Interviewer: The target is the sulfur carrier protein ThiS from Capsulimonas: MKIIVNGDERACDEGATIGSFLEGRNLPSKMVVVEYNGEILRRELYGETSLSEGDVLEIVQMMAGG

The starting antibody Fv is: VH: QVQLQESGPGLVKPSQTLSLSCTVSGGSISEKFVLWSWIRQYPGKGLEWIGYIIGKEQTEYNPSLKSRITISQHTSENQFSLKLNSVTVADTAVYYCARWQLEREGGSAIDIWGQGTMVTVSS VL: QSVLTQPPSASGSPGQSVTISCTGTSSNIGRGFYVSWYQHHPGKAPKLIISENSKRPSGVPDRFSGSKSGNTASLTVSGLQAEDEAEYYCSSYDIDYPIVFGGGTKLTVL

Computed backbone of the complex, before any changes:
Amino acid sequence: MKIIVNGDERACDEGATIGSFLEGRNLPSKMVVVEYNGEILRRELYGETSLSEGDVLEIVQMMAGG
Amino acid sequence: QVQLQESGPGLVKPSQTLSLSCTVSGGSISEKFVLWSWIRQYPGKGLEWIGYIIGKEQTEYNPSLKSRITISQHTSENQFSLKLNSVTVADTAVYYCARWQLEREGGSAIDIWGQGTMVTVSS
Amino acid sequence: QSVLTQPPSASGSPGQSVTISCTGTSSNIGRGFYVSWYQHHPGKAPKLIISENSKRPSGVPDRFSGSKSGNTASLTVSGLQAEDEAEYYCSSYDIDYPIVFGGGTKLTVL
Repeated sequence: MKIIVNGDERACDEGATIGSFLEGRNLPSKMVVVEYNGEILRRELYGETSLSEGDVLEIVQMMAGG
Repeated sequence: QVQLQESGPGLVKPSQTLSLSCTVSGGSISEKFVLWSWIRQYPGKGLEWIGYIIGKEQTEYNPSLKSRITISQHTSENQFSLKLNSVTVADTAVYYCARWQLEREGGSAIDIWGQGTMVTVSS
Repeated sequence: QSVLTQPPSASGSPGQSVTISCTGTSSNIGRGFYVSWYQHHPGKAPKLIISENSKRPSGVPDRFSGSKSGNTASLTVSGLQAEDEAEYYCSSYDIDYPIVFGGGTKLTVL
């Protein structure tokens, strides 16, 4: 299925959650802020928030490193 | 230009709750991708990060203080607050509120600090 | 105790250069996280002087410079002036704590 991440289309697996999507990209939940469809999502909800076709994510790393 | 000002009591008795507010002026508490933060400085010692809030309720707290902290946004007053429960003399410090801007030119950093407010915990 | 180690004091004469070190671990600076530096004059708000290891915010004089190598970041203040007398703090992200600070360095201008 396809979602929008930081303005770009990305493919993700069927049944993926925000938690599994972040794990697949090696992004620890404490290091990011996720805006899910216009709202900041609480970190405890990442593992139970299923992704759907056309979902819009903004993912910002808190301390970007080189 | 954005400014931050702490307010609250300067003296708190042991076992009570320390309550502080930070008023944001020249900007909005609802600014995207800002971690509204609390930091403290012990007398004659260094800085300790306390915690932050982003959005309505996404918080992160210093693990050593986590059980005693609540940070909240108060959007209608353009403020955010700190409550620290069950204080002891060890909580005596200067308390700063701060803006931690995630998407700034020059990288993520705390780019605005309040002037600080001294809080003494004493019987 | 602070996670990042700074010397407690440093000094120099007007016009000289001073370098302040900030040493971390593989959970913070050594993992590649950015280092920021803050200047704090007593009684005033702390001020960001270096972000992203080496970048100066607008309004910070170019005599302040930062660098990082391995686990250690450095702040260099060249052309020392009396107004540079202050406390200096480094900070970094940490995988176990969202943000950590150094213990601070009191810079004295002789």

Where does it sit?

Designer: Its heavy chain covers the target's strand residues Val33, Glu35 and Val60, plus Ile40, Arg42 and Arg43. Its light chain meets Met31 and the tail around Met63. Numbering is sequential along each chain, and residues without a chain label are the target's. All structures and binding effects here, however plausible, are computed rather than measured.

Interviewer: What about heavy-chain Q58L+W100F? The glutamine touches Ile40 and hydrogen-bonds to the Arg43 backbone; the tryptophan contacts Met62 and Met63.

Designer: Predicted binding is stronger, so this mutant becomes the reference. Leucine retains Ile40 and Arg43 without the hydrogen bond, and phenylalanine keeps Met63. A nonpolar neighbour may suit Ile40.

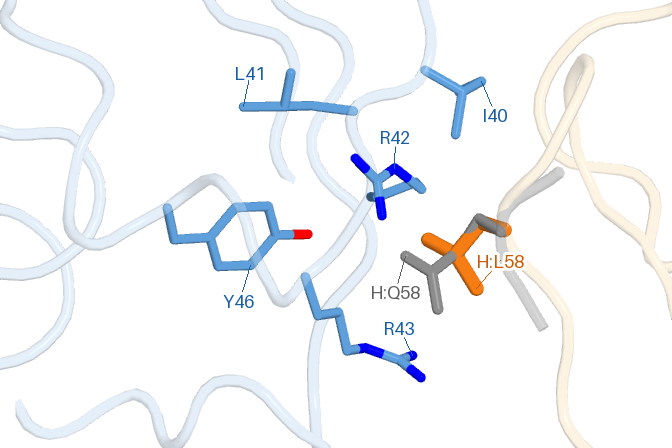
Heavy-chain Q58L near Ile40 and Arg43, with the old side chain gray, the new orange and the target blue. These views use one predicted model apiece and draw its polar contacts as dashes; some don't hold up in repeat predictions, and the text doesn't count them.

Interviewer: And heavy-chain I54T with light-chain I95V? The first isoleucine rests on Val33 and Ile40; the second grazes Lys30 and Met31.

Designer: Predicted binding is far weaker, with no reliable pose. Threonine's hydroxyl may fit that hydrophobic patch poorly, though either substitution could contribute.

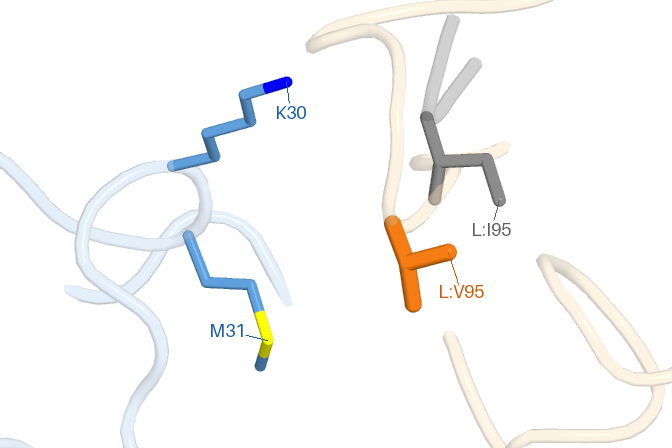
Light-chain I95V near Lys30 and Met31.

Interviewer: Heavy-chain Leu102 spans Val33, Val60 and Met62, and light-chain Tyr34 touches Gly65. What do L102V+Y34L do?

Designer: They are predicted to be deleterious. The new leucine finds Met63, but valine only brushes Val60, probably being too short to cover that surface.

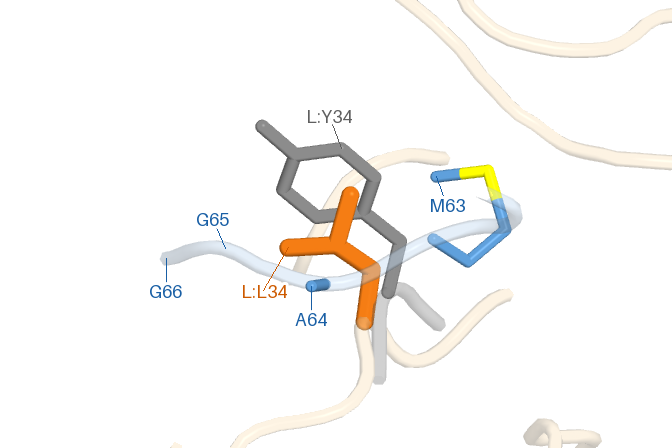
Light-chain Y34L near Met63 and Gly65.

Interviewer: Take heavy-chain L58T with light-chain Y93F. The leucine contacts Ile40 and Arg43, the tyrosine Met31, Met62 and Met63.

Designer: Predicted binding is weaker. Threonine keeps only Arg43, phenylalanine only Met62, and neighbouring residues lose the tail. Thinner packing on both sides may explain it.

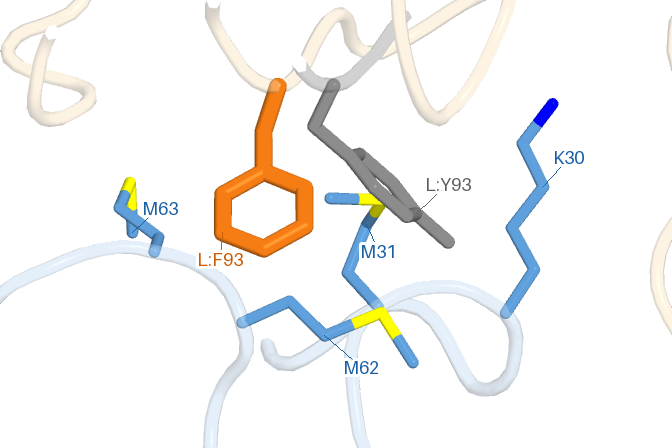
Light-chain Y93F near Met31, Met62 and Met63.

Interviewer: And heavy-chain F33L+G55Y? The ring covers Val33, Ile40, Glu58 and Val60, while the glycine skims Ile40.

Designer: The pair is predicted to be strongly deleterious, and no dependable pose emerges. Leucine may cover too little, or tyrosine may crowd the loop.

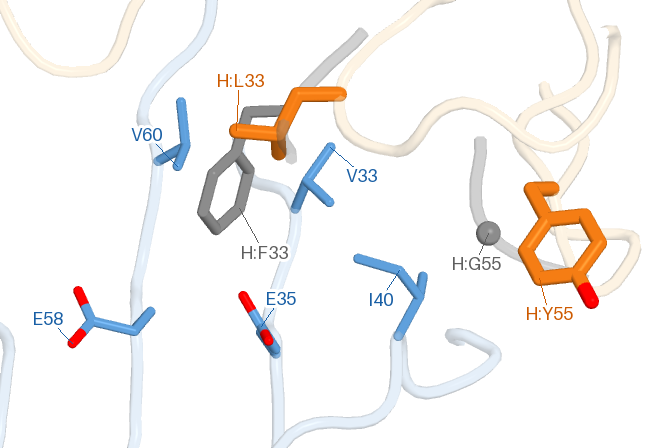
Heavy-chain F33L+G55Y near Val33, Ile40 and Val60.

Interviewer: How about heavy-chain K32Y+L58R, replacing a salt bridge to Glu35 and the leucine against Ile40 and Arg43?

Designer: Predicted binding is weaker. Tyrosine hardly reaches Glu35. Arginine keeps the packing and hydrogen-bonds to Tyr46 and the Val32 backbone, but brings positive charge close to Arg43. The electrostatic costs probably outweigh those bonds.

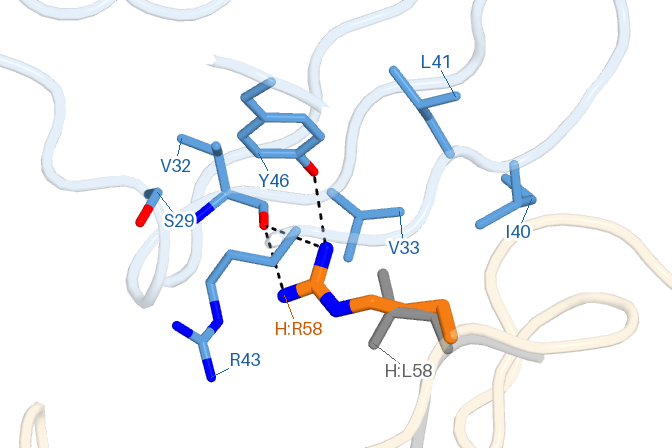
Heavy-chain L58R near Val32, Arg43 and Tyr46.

Interviewer: Heavy-chain Glu57 and Glu60 form salt bridges with Arg42 and Arg43, respectively. What about E57G+E60R?

Designer: Predicted binding is much weaker, without a trustworthy pose. Removing one acid and reversing the other's charge probably spoils the match to those arginines.

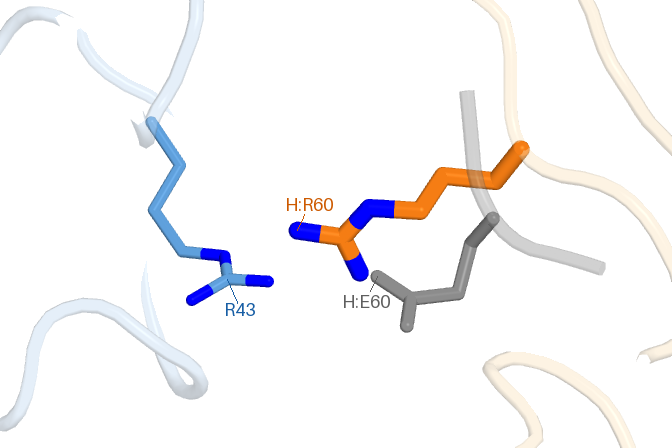
Heavy-chain E60R near Arg43.

Interviewer: And heavy-chain Y52E+I54M? The tyrosine touches Met62, the isoleucine Val33 and Ile40.

Designer: This is predicted to be highly deleterious, with the pose left uncertain. A charge beside Met62, or a longer, flexible side chain against Val33, could disrupt packing.

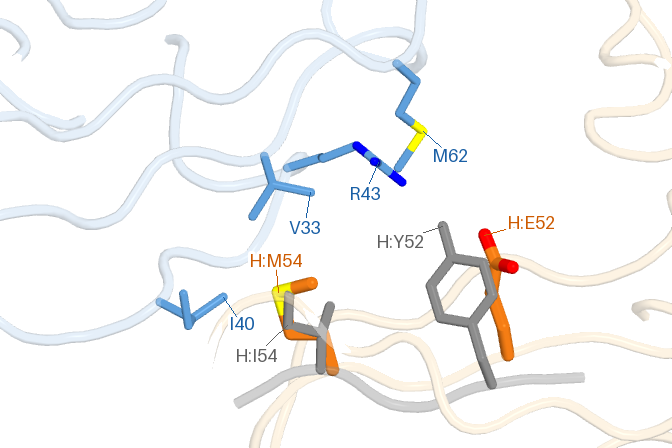
Heavy-chain Y52E+I54M near Val33, Ile40 and Met62.

Interviewer: Suppose heavy-chain E60R comes with light-chain I95T, altering the Arg43 salt bridge and a glancing contact with Lys30 and Met31?

Designer: Predicted binding is far weaker, again with no reliable pose. Repulsion from Arg43 would fit both E60R mutants, although neither isolates it.

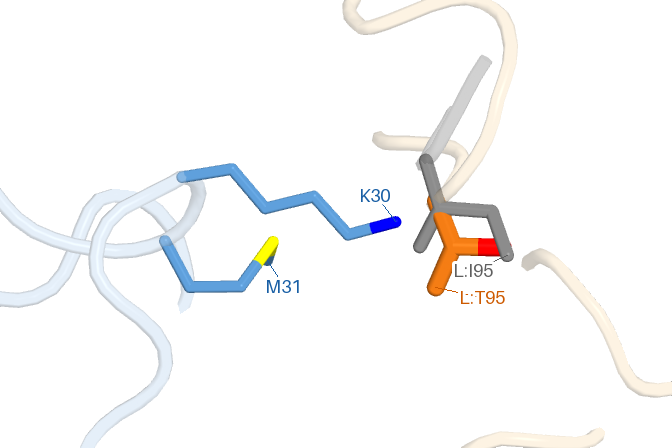
Light-chain I95T near Lys30 and Met31.

Interviewer: What of heavy-chain G55L with light-chain F33Y? The glycine lies just at Ile40, the phenylalanine against Met31.

Designer: Predicted binding is much weaker. Leucine contacts Ile40, but heavy-chain Leu58 loses it. Tyrosine moves to Met63, which heavy-chain Phe100 and Ser108 release. The added bulk may displace useful packing.

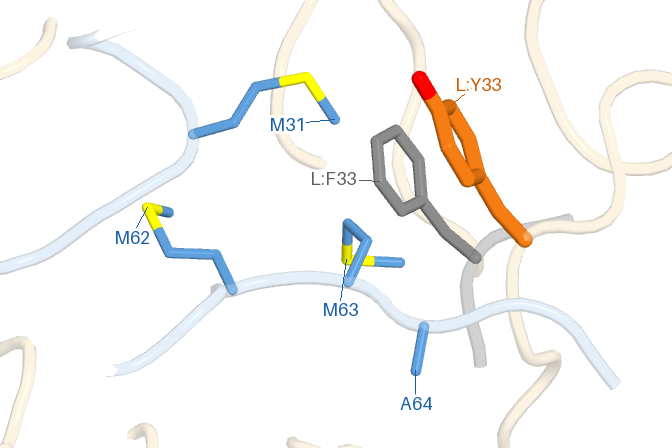
Light-chain F33Y near Met31 and Met63.

Interviewer: And light-chain F33Y with heavy-chain F100W, where the old rings touch Met31 and Met63, respectively?

Designer: That is predicted to be neutral, and the reference stays. Tyrosine takes Met63 and tryptophan Met62. Unless their effects cancel, this points to G55L behind the previous loss and Q58L behind the first gain.

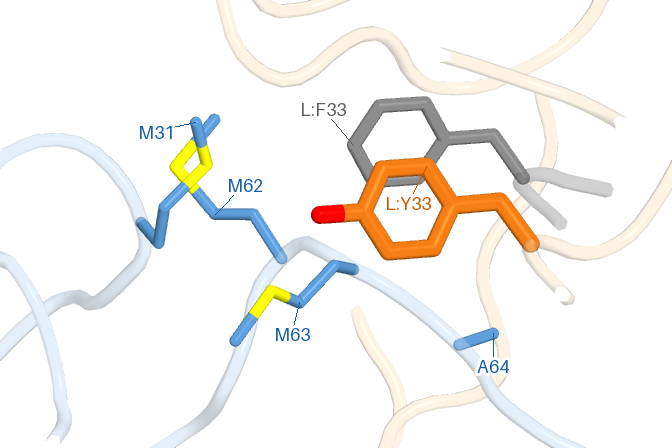
Light-chain F33Y near Met31, Met62 and Met63.

Interviewer: Consider heavy-chain E57D with light-chain Y34Q. The glutamate pairs with Arg42, and the tyrosine touches Gly65.

Designer: The mutant is predicted to be beneficial and becomes the reference. Aspartate preserves the salt bridge. Glutamine packs along Met63 and Ala64, hydrogen-bonding to the Ala64 backbone while its own backbone bonds to Met63's. A tail with small side chains exposes its backbone, which may favor a polar partner.

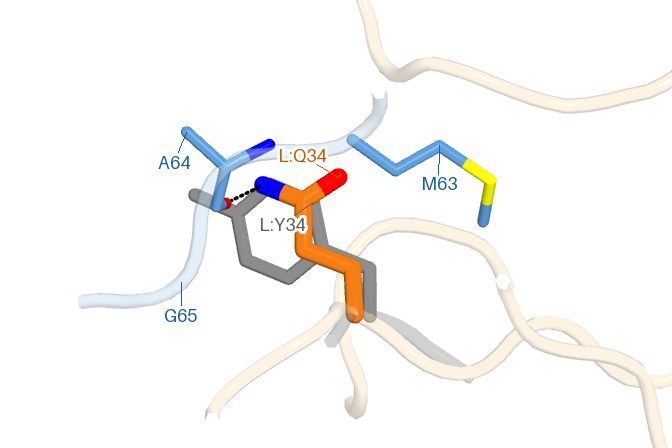
Light-chain Y34Q near Met63, Ala64 and Gly65.

Interviewer: How does heavy-chain I54V fare with light-chain P98N? The isoleucine now touches Ile40; the proline has no consistent contact.

Designer: Predicted binding is stronger, and both substitutions enter the reference. Valine contacts Val33 and Ile40, while asparagine merely grazes Lys30. The pose shifts: heavy-chain Glu60 adds a salt bridge to Lys30, heavy-chain Ser108 bonds to the Met62 backbone, and light-chain Tyr97 reaches Pro28. This reseating may explain the gain despite some lost packing.

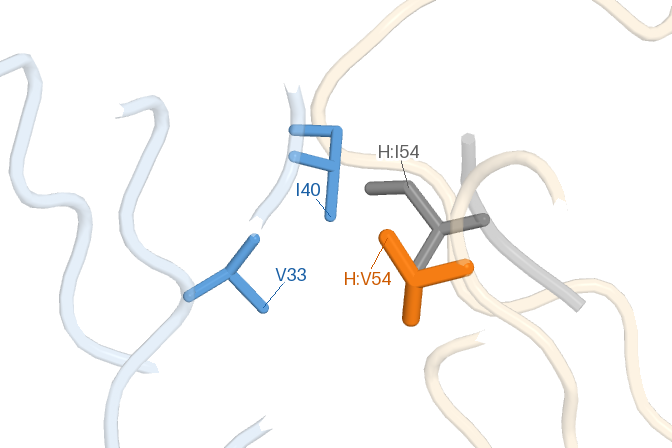
Heavy-chain I54V near Val33 and Ile40.

Interviewer: Heavy-chain Glu60 now bridges Lys30 and Arg43, and light-chain Tyr97 covers Pro28, Lys30 and Met31. What about E60S+Y97L?

Designer: Predicted binding is far weaker. Serine makes no lasting contact, and leucine loses Pro28. Light-chain Asp96 picks up Lys30, apparently a poor replacement for an acid serving both basic residues.

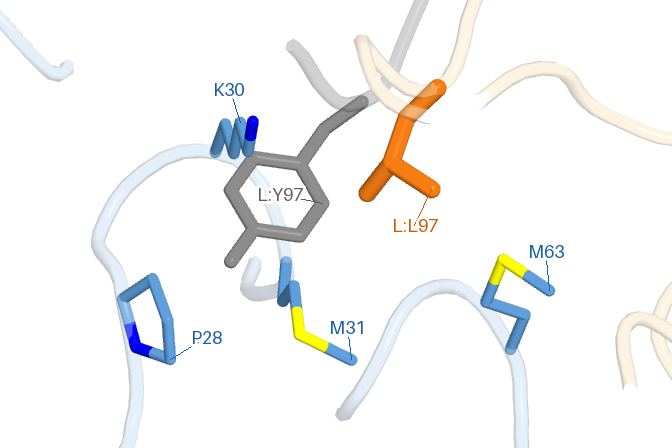
Light-chain Y97L near Pro28, Lys30 and Met31.

Interviewer: And heavy-chain Y52L with light-chain G32R? The tyrosine hydrogen-bonds to Arg43; the glycine brushes Gly66.

Designer: They are predicted to be strongly deleterious. Leucine falls out of steady contact, arginine only skims Ala64 and Gly66, and light-chain Tyr93 loses Met31 and Met62. Losing the tyrosine's reach and hydroxyl plausibly contributes.

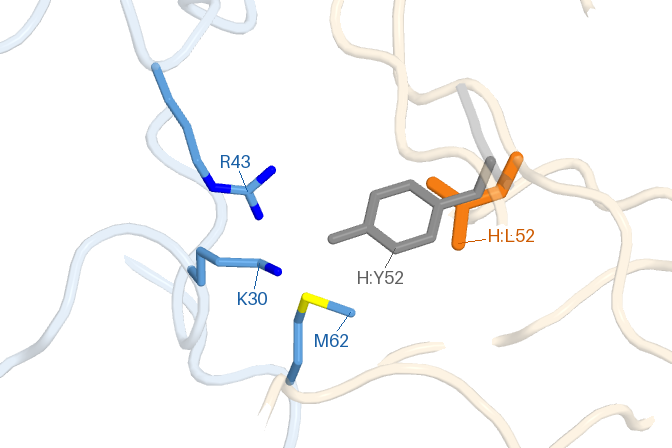
Heavy-chain Y52L near Lys30, Arg43 and Met62.

Interviewer: What about heavy-chain F33M+L35N? The ring lies across Val33, Glu35, Glu58 and Val60, and the leucine against Met62.

Designer: Predicted binding is weaker. Methionine keeps the ring's partners and adds Ile40, but polar asparagine scarcely meets Met62, and heavy-chain Leu102 loses Val60. The hydrophobic centre probably fits less snugly.

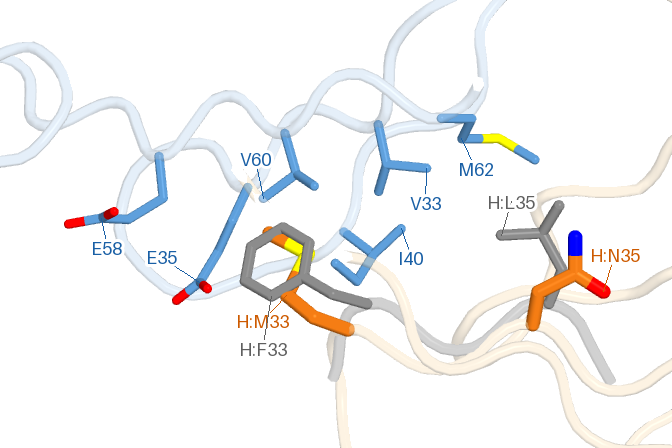
Heavy-chain F33M+L35N near Val33, Val60 and Met62.

Interviewer: And heavy-chain F33V with light-chain F33N, replacing that same ring and the one now on Met63?

Designer: This is predicted to be deleterious. Asparagine still touches Met63, but valine retains only Val60, probably lacking the breadth to span the strands.

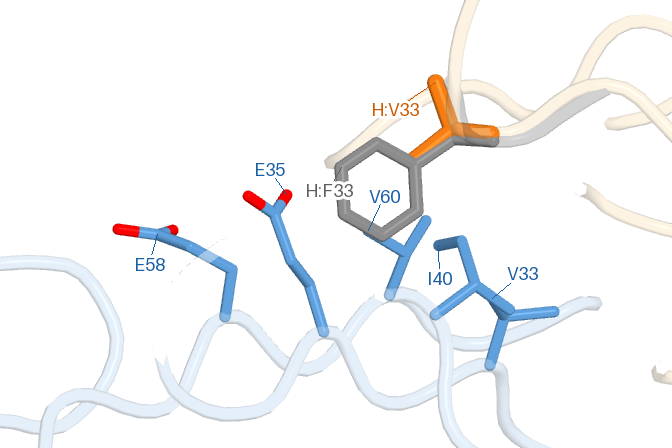
Heavy-chain F33V near Val33, Glu35 and Val60.

Interviewer: Which design comes out best?

Designer: The one with heavy-chain I54V+E57D+Q58L+W100F and light-chain Y34Q+P98N. Its predicted binding is far stronger than the start's, with a confidently modelled interface: VH: QVQLQESGPGLVKPSQTLSLSCTVSGGSISEKFVLWSWIRQYPGKGLEWIGYIVGKDLTEYNPSLKSRITISQHTSENQFSLKLNSVTVADTAVYYCARFQLEREGGSAIDIWGQGTMVTVSS VL: QSVLTQPPSASGSPGQSVTISCTGTSSNIGRGFQVSWYQHHPGKAPKLIISENSKRPSGVPDRFSGSKSGNTASLTVSGLQAEDEAEYYCSSYDIDYNIVFGGGTKLTVL

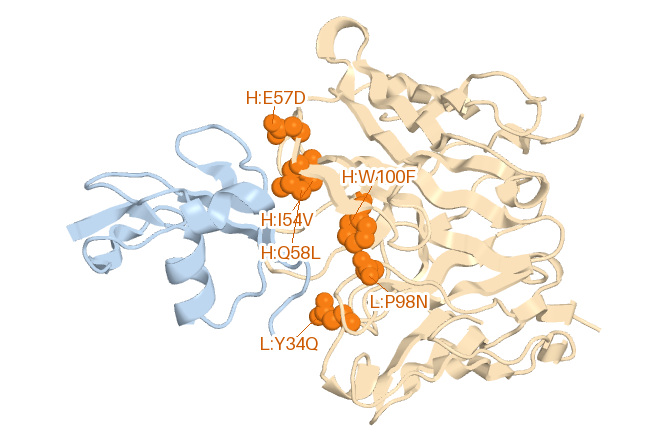
The whole final complex, target pale blue and binder pale orange, with changed side chains as orange spheres.

Interviewer: What does this target want from a binder?

Designer: Substitutions came in pairs, so individual preferences are inferences. The predictions favor hydrophobic cover over Val33, Ile40, Val60 and Met62, from heavy-chain Phe33, Leu35, Val54, Leu58 and Leu102. Around it they favor complementary charges: heavy-chain Asp57 for Arg42, Glu60 for Lys30 and Arg43, Lys32 for Glu35, and Arg104 for Glu58, with heavy-chain Tyr52 hydrogen-bonding to Arg43.

On the light-chain side, they favor Tyr93 and Tyr97 around Met31, and polar Gln34 against the tail's backbone. They disfavor positive charge near Arg43, bulk at heavy-chain 55, polar residues in the hydrophobic centre, and shrinking heavy-chain 33 or 102.